Student: The target is the HNH endonuclease signature motif containing protein from Paenibacillaceae, and the binder is a minibinder.
Target sequence: MVKRDRNKYYDENRRNKKAAAFYHSKEWISIRLTAMIRDNYLCQNCLDVKRFVNADVVDHTLPISLRWDLRLTLNNLRSLCHACHNAKTAEDKRRYE
Starting binder, our first baseline: SVNVSSEDLRRYLEELAELESKAVKQILAEDIDKEEVRSLAREALAIVRKAQGERKLREFKKSFPNYRNPTIKELRGIIGGAMFLVAEKLAAQ

Structure prediction before any mutation:
């Protein structure tokens, strides 16, 4: 149905705008720095296999699309390099979609 | 590998914690003193040499190819990596 498809588009666009606003928020910028300092600016997945690789991003272990309430929860944040983040993003799609 | 006492390794961890504090202060102040960053990196690398020896130091430097002139984020990683290596050696004693 055309109505149902249009509502899906509007809901997805609204969620995308909400996520974008969050990532520009002062709260996110502050807790991202806290997570990076906790993690020594090292990719935690690489460190688990005794490799020292600087982190590029702070990842939500449980994605904010699934657990908006944990978006600012430090235990749900993990510093990753781009390669590990890309792998985790692909895994999240398989696991939750 | 080098012959290092557990007491020395614990002292090295305390020294690395002080380097960590200095690096975090620069990050939080957003006021980077590049000469101090280079000095802190050299001190952390010297501790890796003392705790783990030249072979391990050479391997460690490969993870941080810009170790002579690191960014503040790279310095934080160098200090964190050094703490990991000293703690690993202490646990093995």
């Amino acid at each position: 149905m055309v109505k149902r498809d249009r509502n899906k588009y509007y809901d997805e666009n609204r969620r995308n705008k909400k996520a974008a606003a969050f990532y520009h928020s002062k709260e996110w910028i502050s807790i991202r720095l806290t997570a990076m300092i906790r993690d020594n600016y090292l990719c935690q997945n690489c460190l688990d296999v005794k490799r020292f690789v600087n982190a590029d991003v702070v990842d939500h272990t449980l994605p904010i699309s699934l657990r908006w309430d944990l978006r600012l929860t430090l235990n749900n944040l993990r510093s990753l390099c781009h390669a590990c983040h890309n792998a985790k993003t692909a895994e999240d799609k398989r696991r939750y979609e | 590998s080098v012959n290092v006492s557990s007491e020395d390794l614990r002292r090295y961890l305390e020294e690395l914690a002080e380097l960590e504090s200095k690096a975090v202060k620069q990050i939080l102040a957003e006021d980077i003193d590049k000469e101090e960053v280079r000095s802190l990196a050299r001190e952390a690398l010297a501790i890796v040499r003392k705790a783990q020896g030249e072979r391990k130091l050479r391997e460690f430097k490969k993870s941080f190819p810009n170790y002579r002139n690191p960014t503040i984020k790279e310095l934080r990683g160098i200090i964190g990596g050094a703490m990991f290596l000293v703690a690993e050696k202490l646990a093995a004693q």
Nothing here was measured at the bench: the structures and the effects on binding are all computed predictions. The first step makes the edit G80A in the binder's helix 4. What does G80 do before the edit?

Tutor: G80 makes only slight contact with the target's N40 and L42, as a glycine has no side chain to offer. With alanine there, the modelled interface deteriorates badly, so G80 stays in the baseline. The model no longer settles on a trustworthy placement, which leaves no new contacts to describe. One methyl group is a small addition, so the likely reason is that the helix sits too close to the target here to spare even that much room.

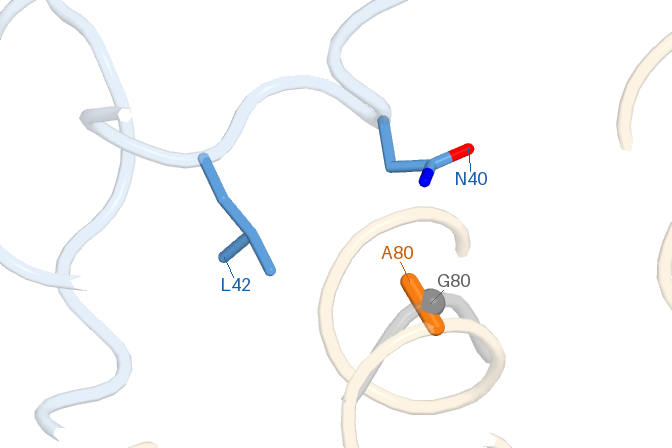
Close-up of G80A, with the old side chain in gray, the new one in orange and the target's N40 and L42 in blue. Only one of the repeated predictions is pictured each time, with dashes for its possible hydrogen bonds; the text counts only contacts that most of the models share.

Student: Next is F64L. F64 sits in a loop of the binder, and its ring rests against the target's L42 and F52. Leucine is also greasy, so does it serve?

Tutor: It is a much poorer predicted binder, and the baseline keeps F64. Leucine's contacts can't be read, because the complex is not placed with any confidence. Since leucine is nonpolar too, greasiness alone is apparently not enough. The flat, larger aromatic ring probably matters against F52, itself aromatic.

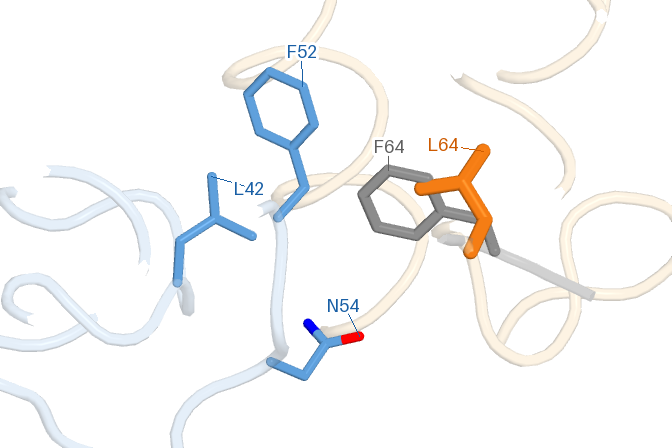
Close-up of F64L laid onto the earlier design's pose, with the target's L42, F52 and N54.

Student: The next step is F60R, in helix 3. What is F60 touching?

Tutor: The target's F52, the same ring that F64 touches. Arginine at 60 is predicted to weaken binding by a large margin, and the edit is dropped. Again the model offers no dependable position for the binder. A plausible reading is that a charged side chain is a poor substitute for an aromatic one against a nonpolar ring.

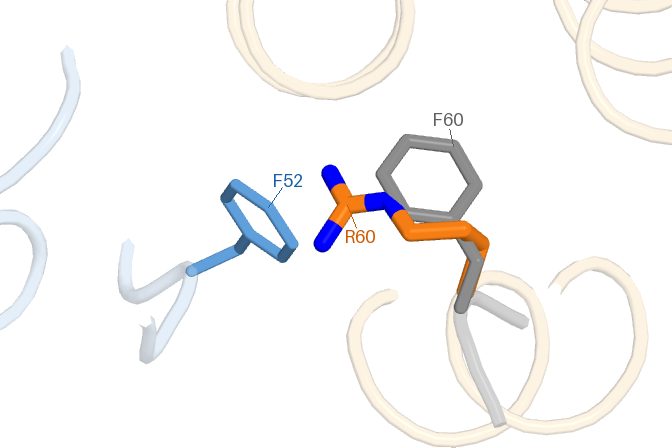
Close-up of F60R laid onto the earlier design's pose, with the target's F52.

Student: L85E also concerns F52. L85, in the binder's helix 4, lies against that ring. What happens when it becomes glutamate?

Tutor: The modelled interface deteriorates greatly, so L85 remains. No reliable arrangement emerges from which to read E85's contacts. The inference is much like the one for F60R, with the opposite charge: F52 offers a greasy surface, and a negative group gains little there while giving up its contact with water.

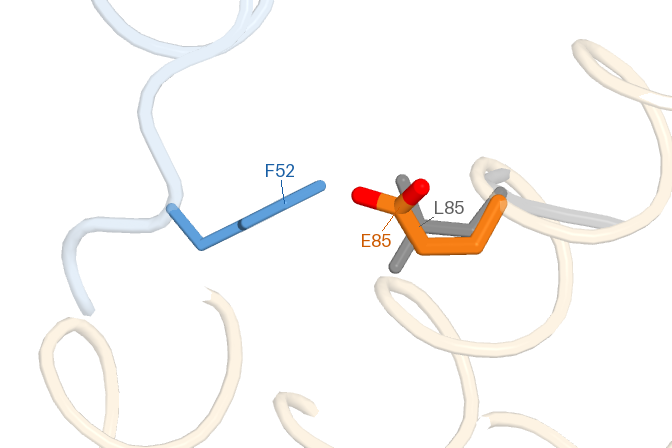
Close-up of L85E laid onto the earlier design's pose, with the target's F52.

Student: Now K73N, still in helix 4. Does K73 have one job or two?

Tutor: Two. Its side chain lies along the target's Y41, while its backbone hydrogen-bonds to the target's N54. Asparagine makes a far poorer predicted binder, and K73 is retained. With the placement uncertain, we can't tell which of the two contacts suffers. Asparagine still has a backbone, so the side chain is the likelier culprit: it is shorter than lysine's and has less to lay against Y41.

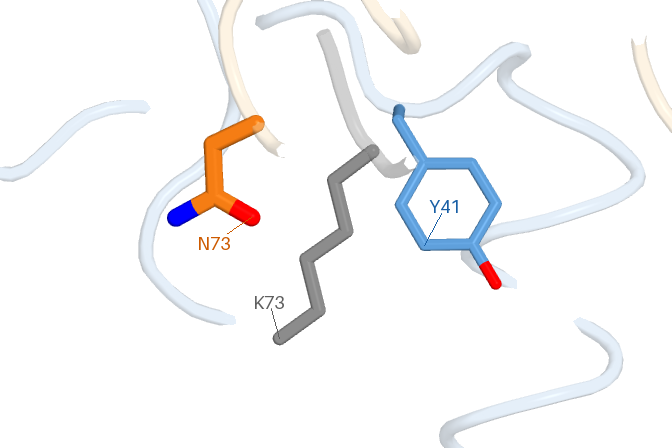
Close-up of K73N, with the target's Y41.

Student: Then G80 comes up again, this time as G80M. Could a long, flexible, greasy side chain find something to hold near N40 and L42?

Tutor: Apparently not. Binding is predicted to weaken severely, and the glycine stays. The pose is not trustworthy here either, so M80 can't be assigned any contacts. Methionine is much bulkier than alanine, and both fail in the predictions, which fits the idea that this spot is short of space.

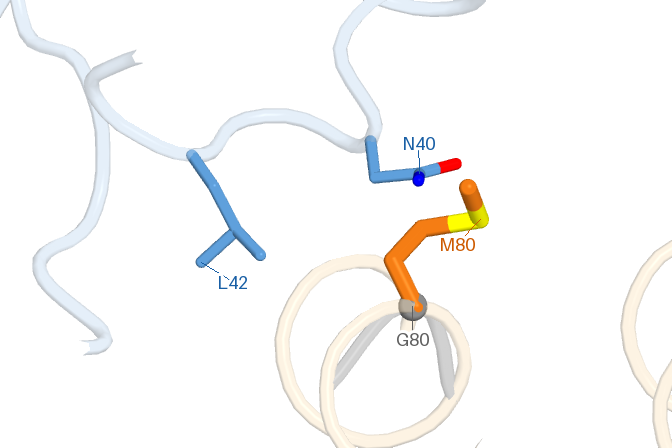
Close-up of G80M laid onto the earlier design's pose, with the target's N40 and L42.

Student: G77N is one turn earlier on the same helix. What does a glycine contribute there?

Tutor: A hydrogen bond between its own backbone and the backbone of the target's N40. Putting asparagine in its place costs the modelled interface a great deal, and the baseline is unchanged. The contacts of N77 remain unknown, as the model is unsure where the binder goes. Asparagine keeps the backbone but adds a side chain, so bulk that holds the two backbones apart is a reasonable suspicion.

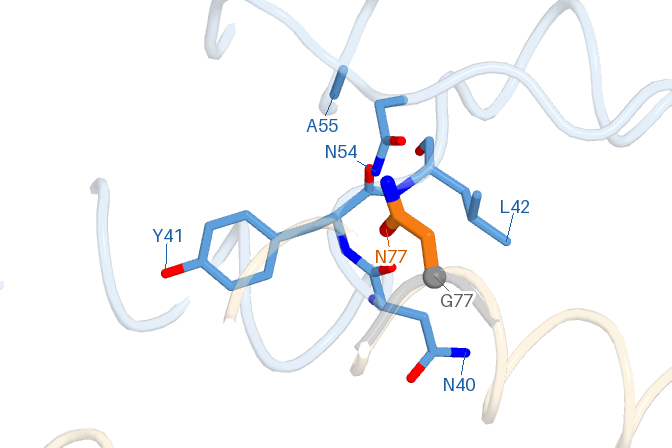
Close-up of G77N laid onto the earlier design's pose, with the target's N40, Y41, L42, N54 and A55.

Student: Back to the loop for F64Q. It replaces the ring against L42 and F52 with a polar side chain. How does it compare with the baseline?

Tutor: As a far poorer predicted binder, so F64 holds its place. No confident set of contacts is available for Q64. Glutamine lacks the ring, as leucine did, and is polar as well. Both results are consistent with a need for an aromatic side chain at 64.

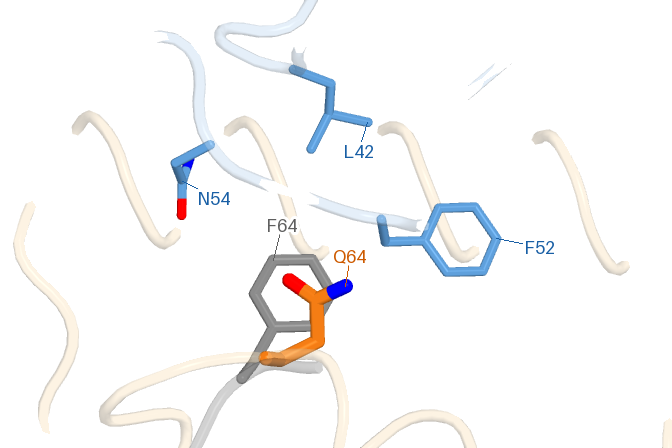
Close-up of F64Q laid onto the earlier design's pose, with the target's L42, F52 and N54.

Student: E88Q looks gentler. E88, in helix 4, forms a salt bridge with the target's K50, and glutamine is nearly the same size. Is the charge needed?

Tutor: The predictions suggest so. The edit gives a plainly poorer predicted binder and isn't carried forward. The new pose is too uncertain to show what Q88 touches. As size hardly changes, the lost negative charge opposite a positive lysine is the natural explanation.

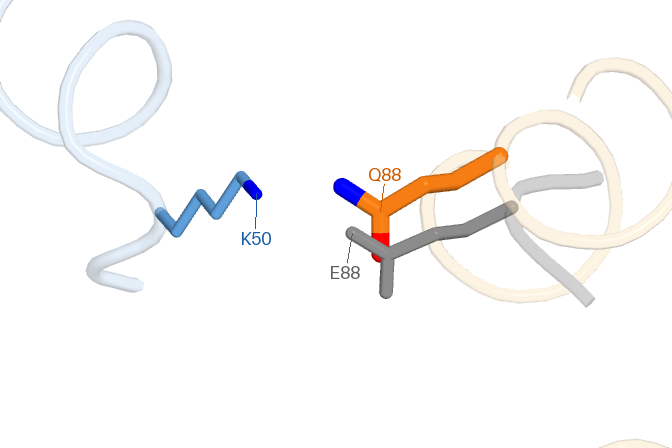
Close-up of E88Q, with the target's K50.

Student: R76D reverses a charge. What does R76 do in the baseline?

Tutor: Quite a lot. From helix 4, its side chain hydrogen-bonds to the backbone of the target's I37 and to N40, and it also lies against N40 and Y41. With aspartate, the modelled interface is drastically worse, and R76 stays. There is no credible placement from which to list D76's contacts. Aspartate is both much shorter and negatively charged, so it probably can't cover the same surface. This edit alone doesn't say whether length or charge matters more.

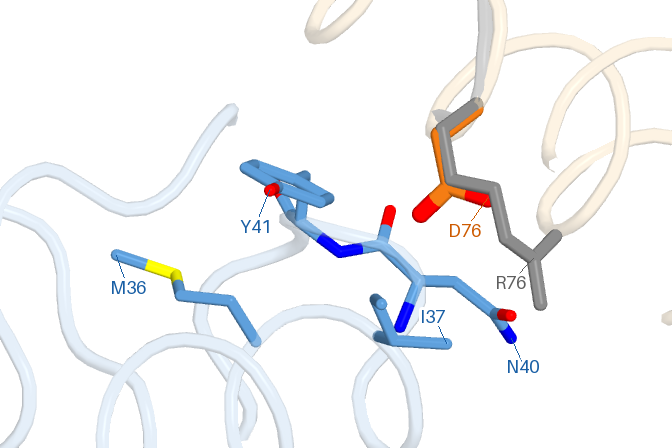
Close-up of R76D laid onto the earlier design's pose, with the target's M36, I37, N40 and Y41.

Student: V24Y moves to helix 1, where V24 touches the target's I37. Is there room for something as large as tyrosine?

Tutor: There seems to be. The predicted binding is about level with the baseline, which keeps V24 since nothing is gained. Y24 still meets I37, this time in a confident pose. Perhaps the nonpolar contact matters more than its exact shape, and the added ring touches nothing new that would tip the balance.

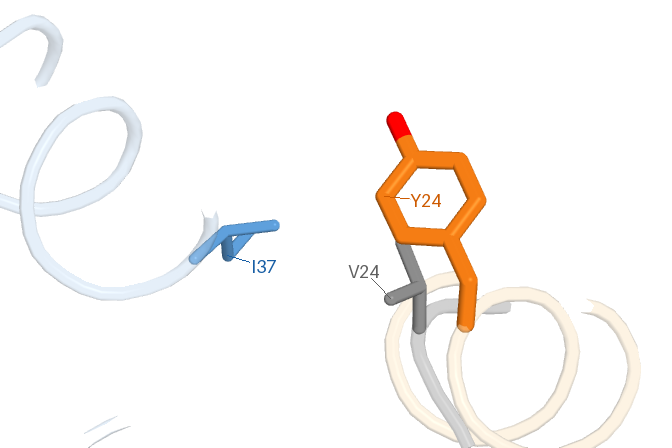
Close-up of V24Y, with the target's I37.

Student: G81L tests another glycine in helix 4. G81 only grazes the target's L42 and F52. Both are greasy, so might leucine suit them?

Tutor: On chemistry alone it might, yet binding is predicted to weaken heavily, and G81 stays. The model can't place this variant with confidence, so L81 has no contacts to report. Leucine is well matched in polarity, which points to size as the likely trouble, as at G80.

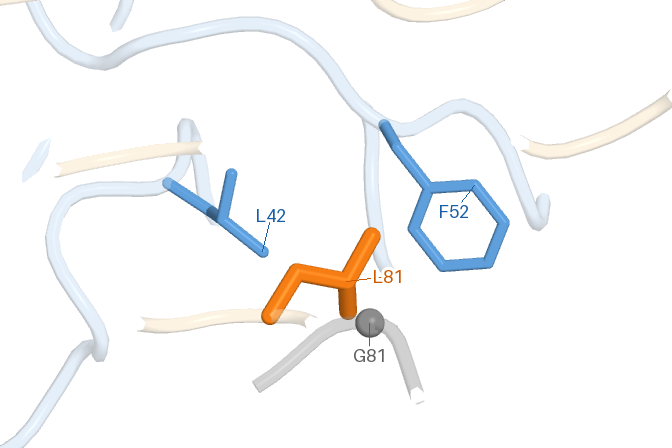
Close-up of G81L, with the target's L42 and F52.

Student: S63K is in helix 3. S63 is small and touches the target's F52. What does a lysine do there?

Tutor: It makes a much poorer predicted binder, so the serine remains. How K63 would sit is unclear, as no dependable pose comes out. The target has K50 and R51 beside F52, so one possible reason is that another positive charge is unwelcome in that neighborhood.

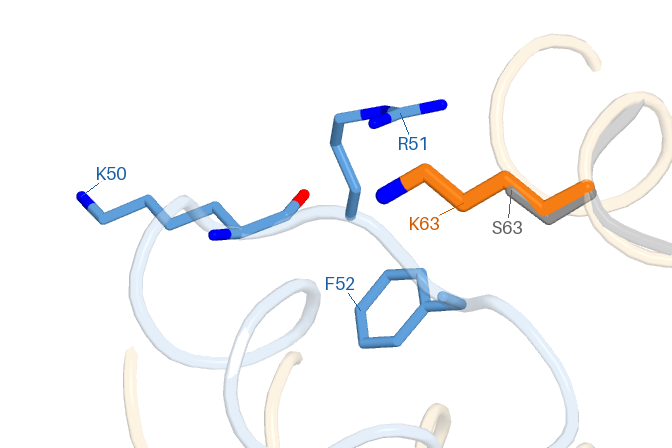
Close-up of S63K laid onto the earlier design's pose, with the target's K50, R51 and F52.

Student: The same serine is then replaced by an aromatic residue, S63Y. Is 63 simply a place where large side chains fail?

Tutor: No. Here the modelled interface improves clearly, and S63Y joins the baseline. Y63 touches R51 as well as F52, where serine reached F52 alone. Tyrosine is large, so size was not the whole problem with lysine. An uncharged ring probably suits F52 and can also lie beside R51.

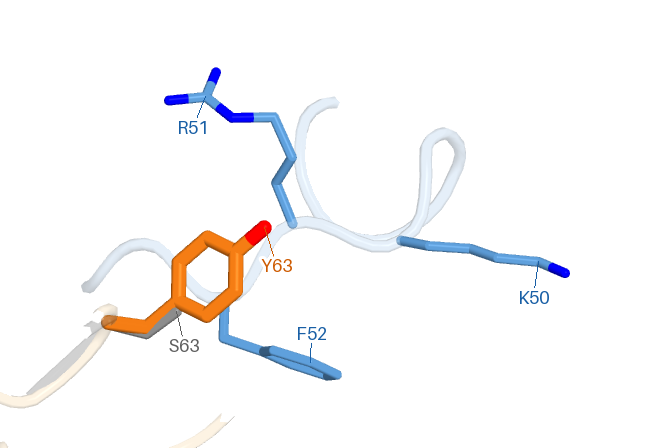
Close-up of S63Y, with the target's K50, R51 and F52.

Student: So the baseline now carries Y63. The next edit on top of it is R76M, which gives up the arginine that bonds to I37's backbone and to N40. Isn't that a lot to lose?

Tutor: It looks that way, but the edit is predicted to strengthen binding by a large margin, and M76 enters the baseline. M76 lies against I37, N40 and Y41, and elsewhere the binder's own E20, in helix 1, now hydrogen-bonds to N40. Methionine is long and uncharged, so it may cover this partly greasy patch without having to bury a charge. It also clarifies R76D: a positive charge is not required at 76, and aspartate's shortness and negative charge remain the likely faults. How much of the gain belongs to E20's new bond can't be separated out.

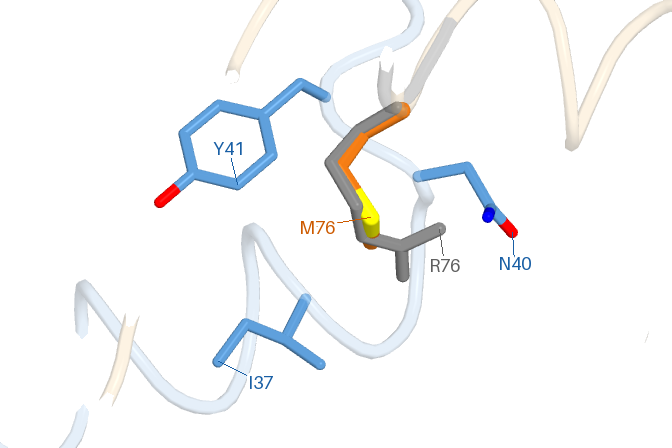
Close-up of R76M, with the target's I37, N40 and Y41.

Student: With Y63 and M76 both in place, the next step is Y63F. It removes only the hydroxyl from the ring that touches R51 and F52. Does that hydroxyl earn its keep?

Tutor: Not noticeably. The two are predicted to bind about equally well, so the baseline keeps Y63. F63 touches the same pair, R51 and F52. The ring, rather than the hydroxyl, probably does most of the work.

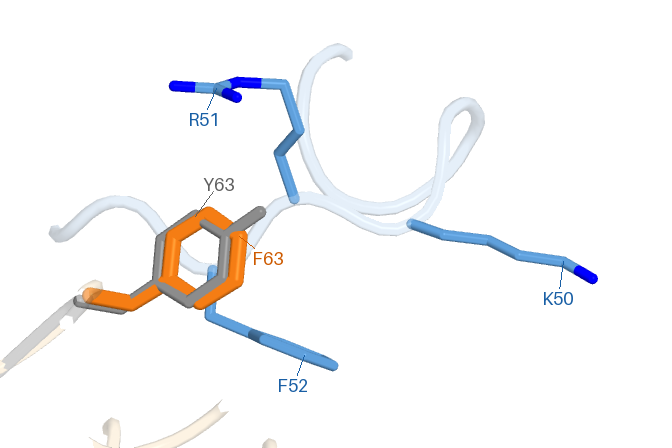
Close-up of Y63F, with the target's K50, R51 and F52.

Student: I27V trims a side chain in helix 1. I27 rests on the target's Y41. Does losing one carbon show?

Tutor: Hardly. Predicted binding stays about the same, and I27 is kept. V27 still meets Y41 and also touches I37. Both residues are nonpolar and similar in size, which probably explains why the swap matters so little.

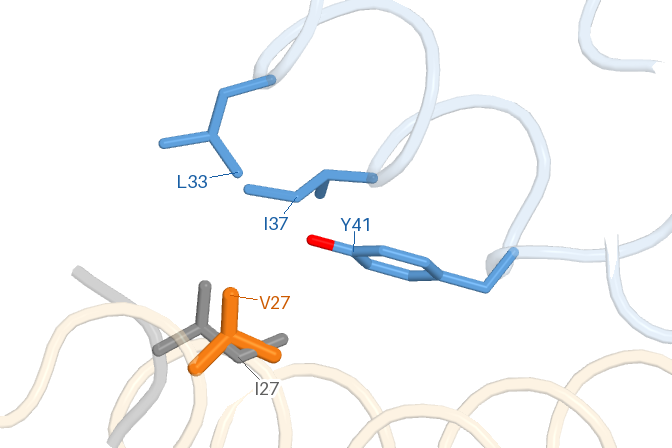
Close-up of I27V, with the target's L33, I37 and Y41.

Student: Which design stands at the end, and how does it compare with the start?

Tutor: The baseline with S63Y + R76M is the best of all, and a far better predicted binder than the starting design. Its pose is a confident one.
Final binder: SVNVSSEDLRRYLEELAELESKAVKQILAEDIDKEEVRSLAREALAIVRKAQGERKLREFKKYFPNYRNPTIKELMGIIGGAMFLVAEKLAAQ

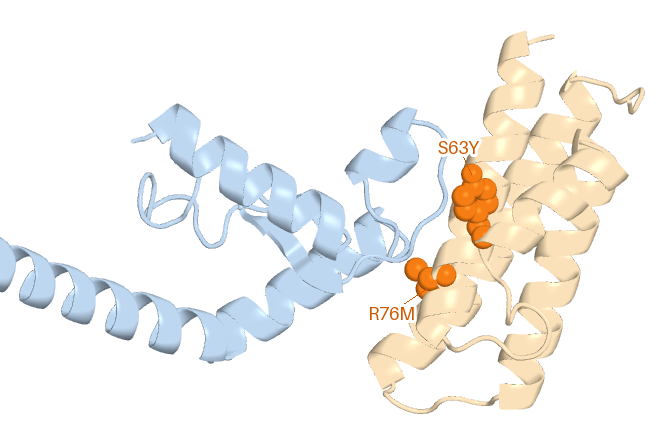
The whole final complex, with the target in pale blue, the binder in pale orange and the side chains that differ from the start as orange spheres.

Student: What, then, does this target want from a binder?

Tutor: The predictions favor a binder that treats the target's F52 as a central greasy anchor. F60, Y63, F64, F84 and L85 all touch it in the final model. Aromatic side chains are favored at 60, 63 and 64, and a nonpolar one at 85. Arginine at 60, lysine at 63 and glutamate at 85 all fare badly, and at 64 even leucine falls well short. F84, which also reaches L47 and K50, was never varied, so its importance is only presumed.

The second area is I37, N40 and Y41. Position 76 favors a long, uncharged side chain such as methionine over arginine, and aspartate does poorly. Positions 24 and 27 want nonpolar contact but are forgiving about its shape: valine or tyrosine serves at 24, isoleucine or valine at 27. Lysine at 73 is worth keeping, since asparagine is much worse there.

At the edge, a negative charge at 88 suits the target's K50. Finally, leave the glycines at 77, 80 and 81 alone. Every side chain tried there, from alanine to methionine, is predicted to cost a great deal, most likely because helix 4 runs so close to the target.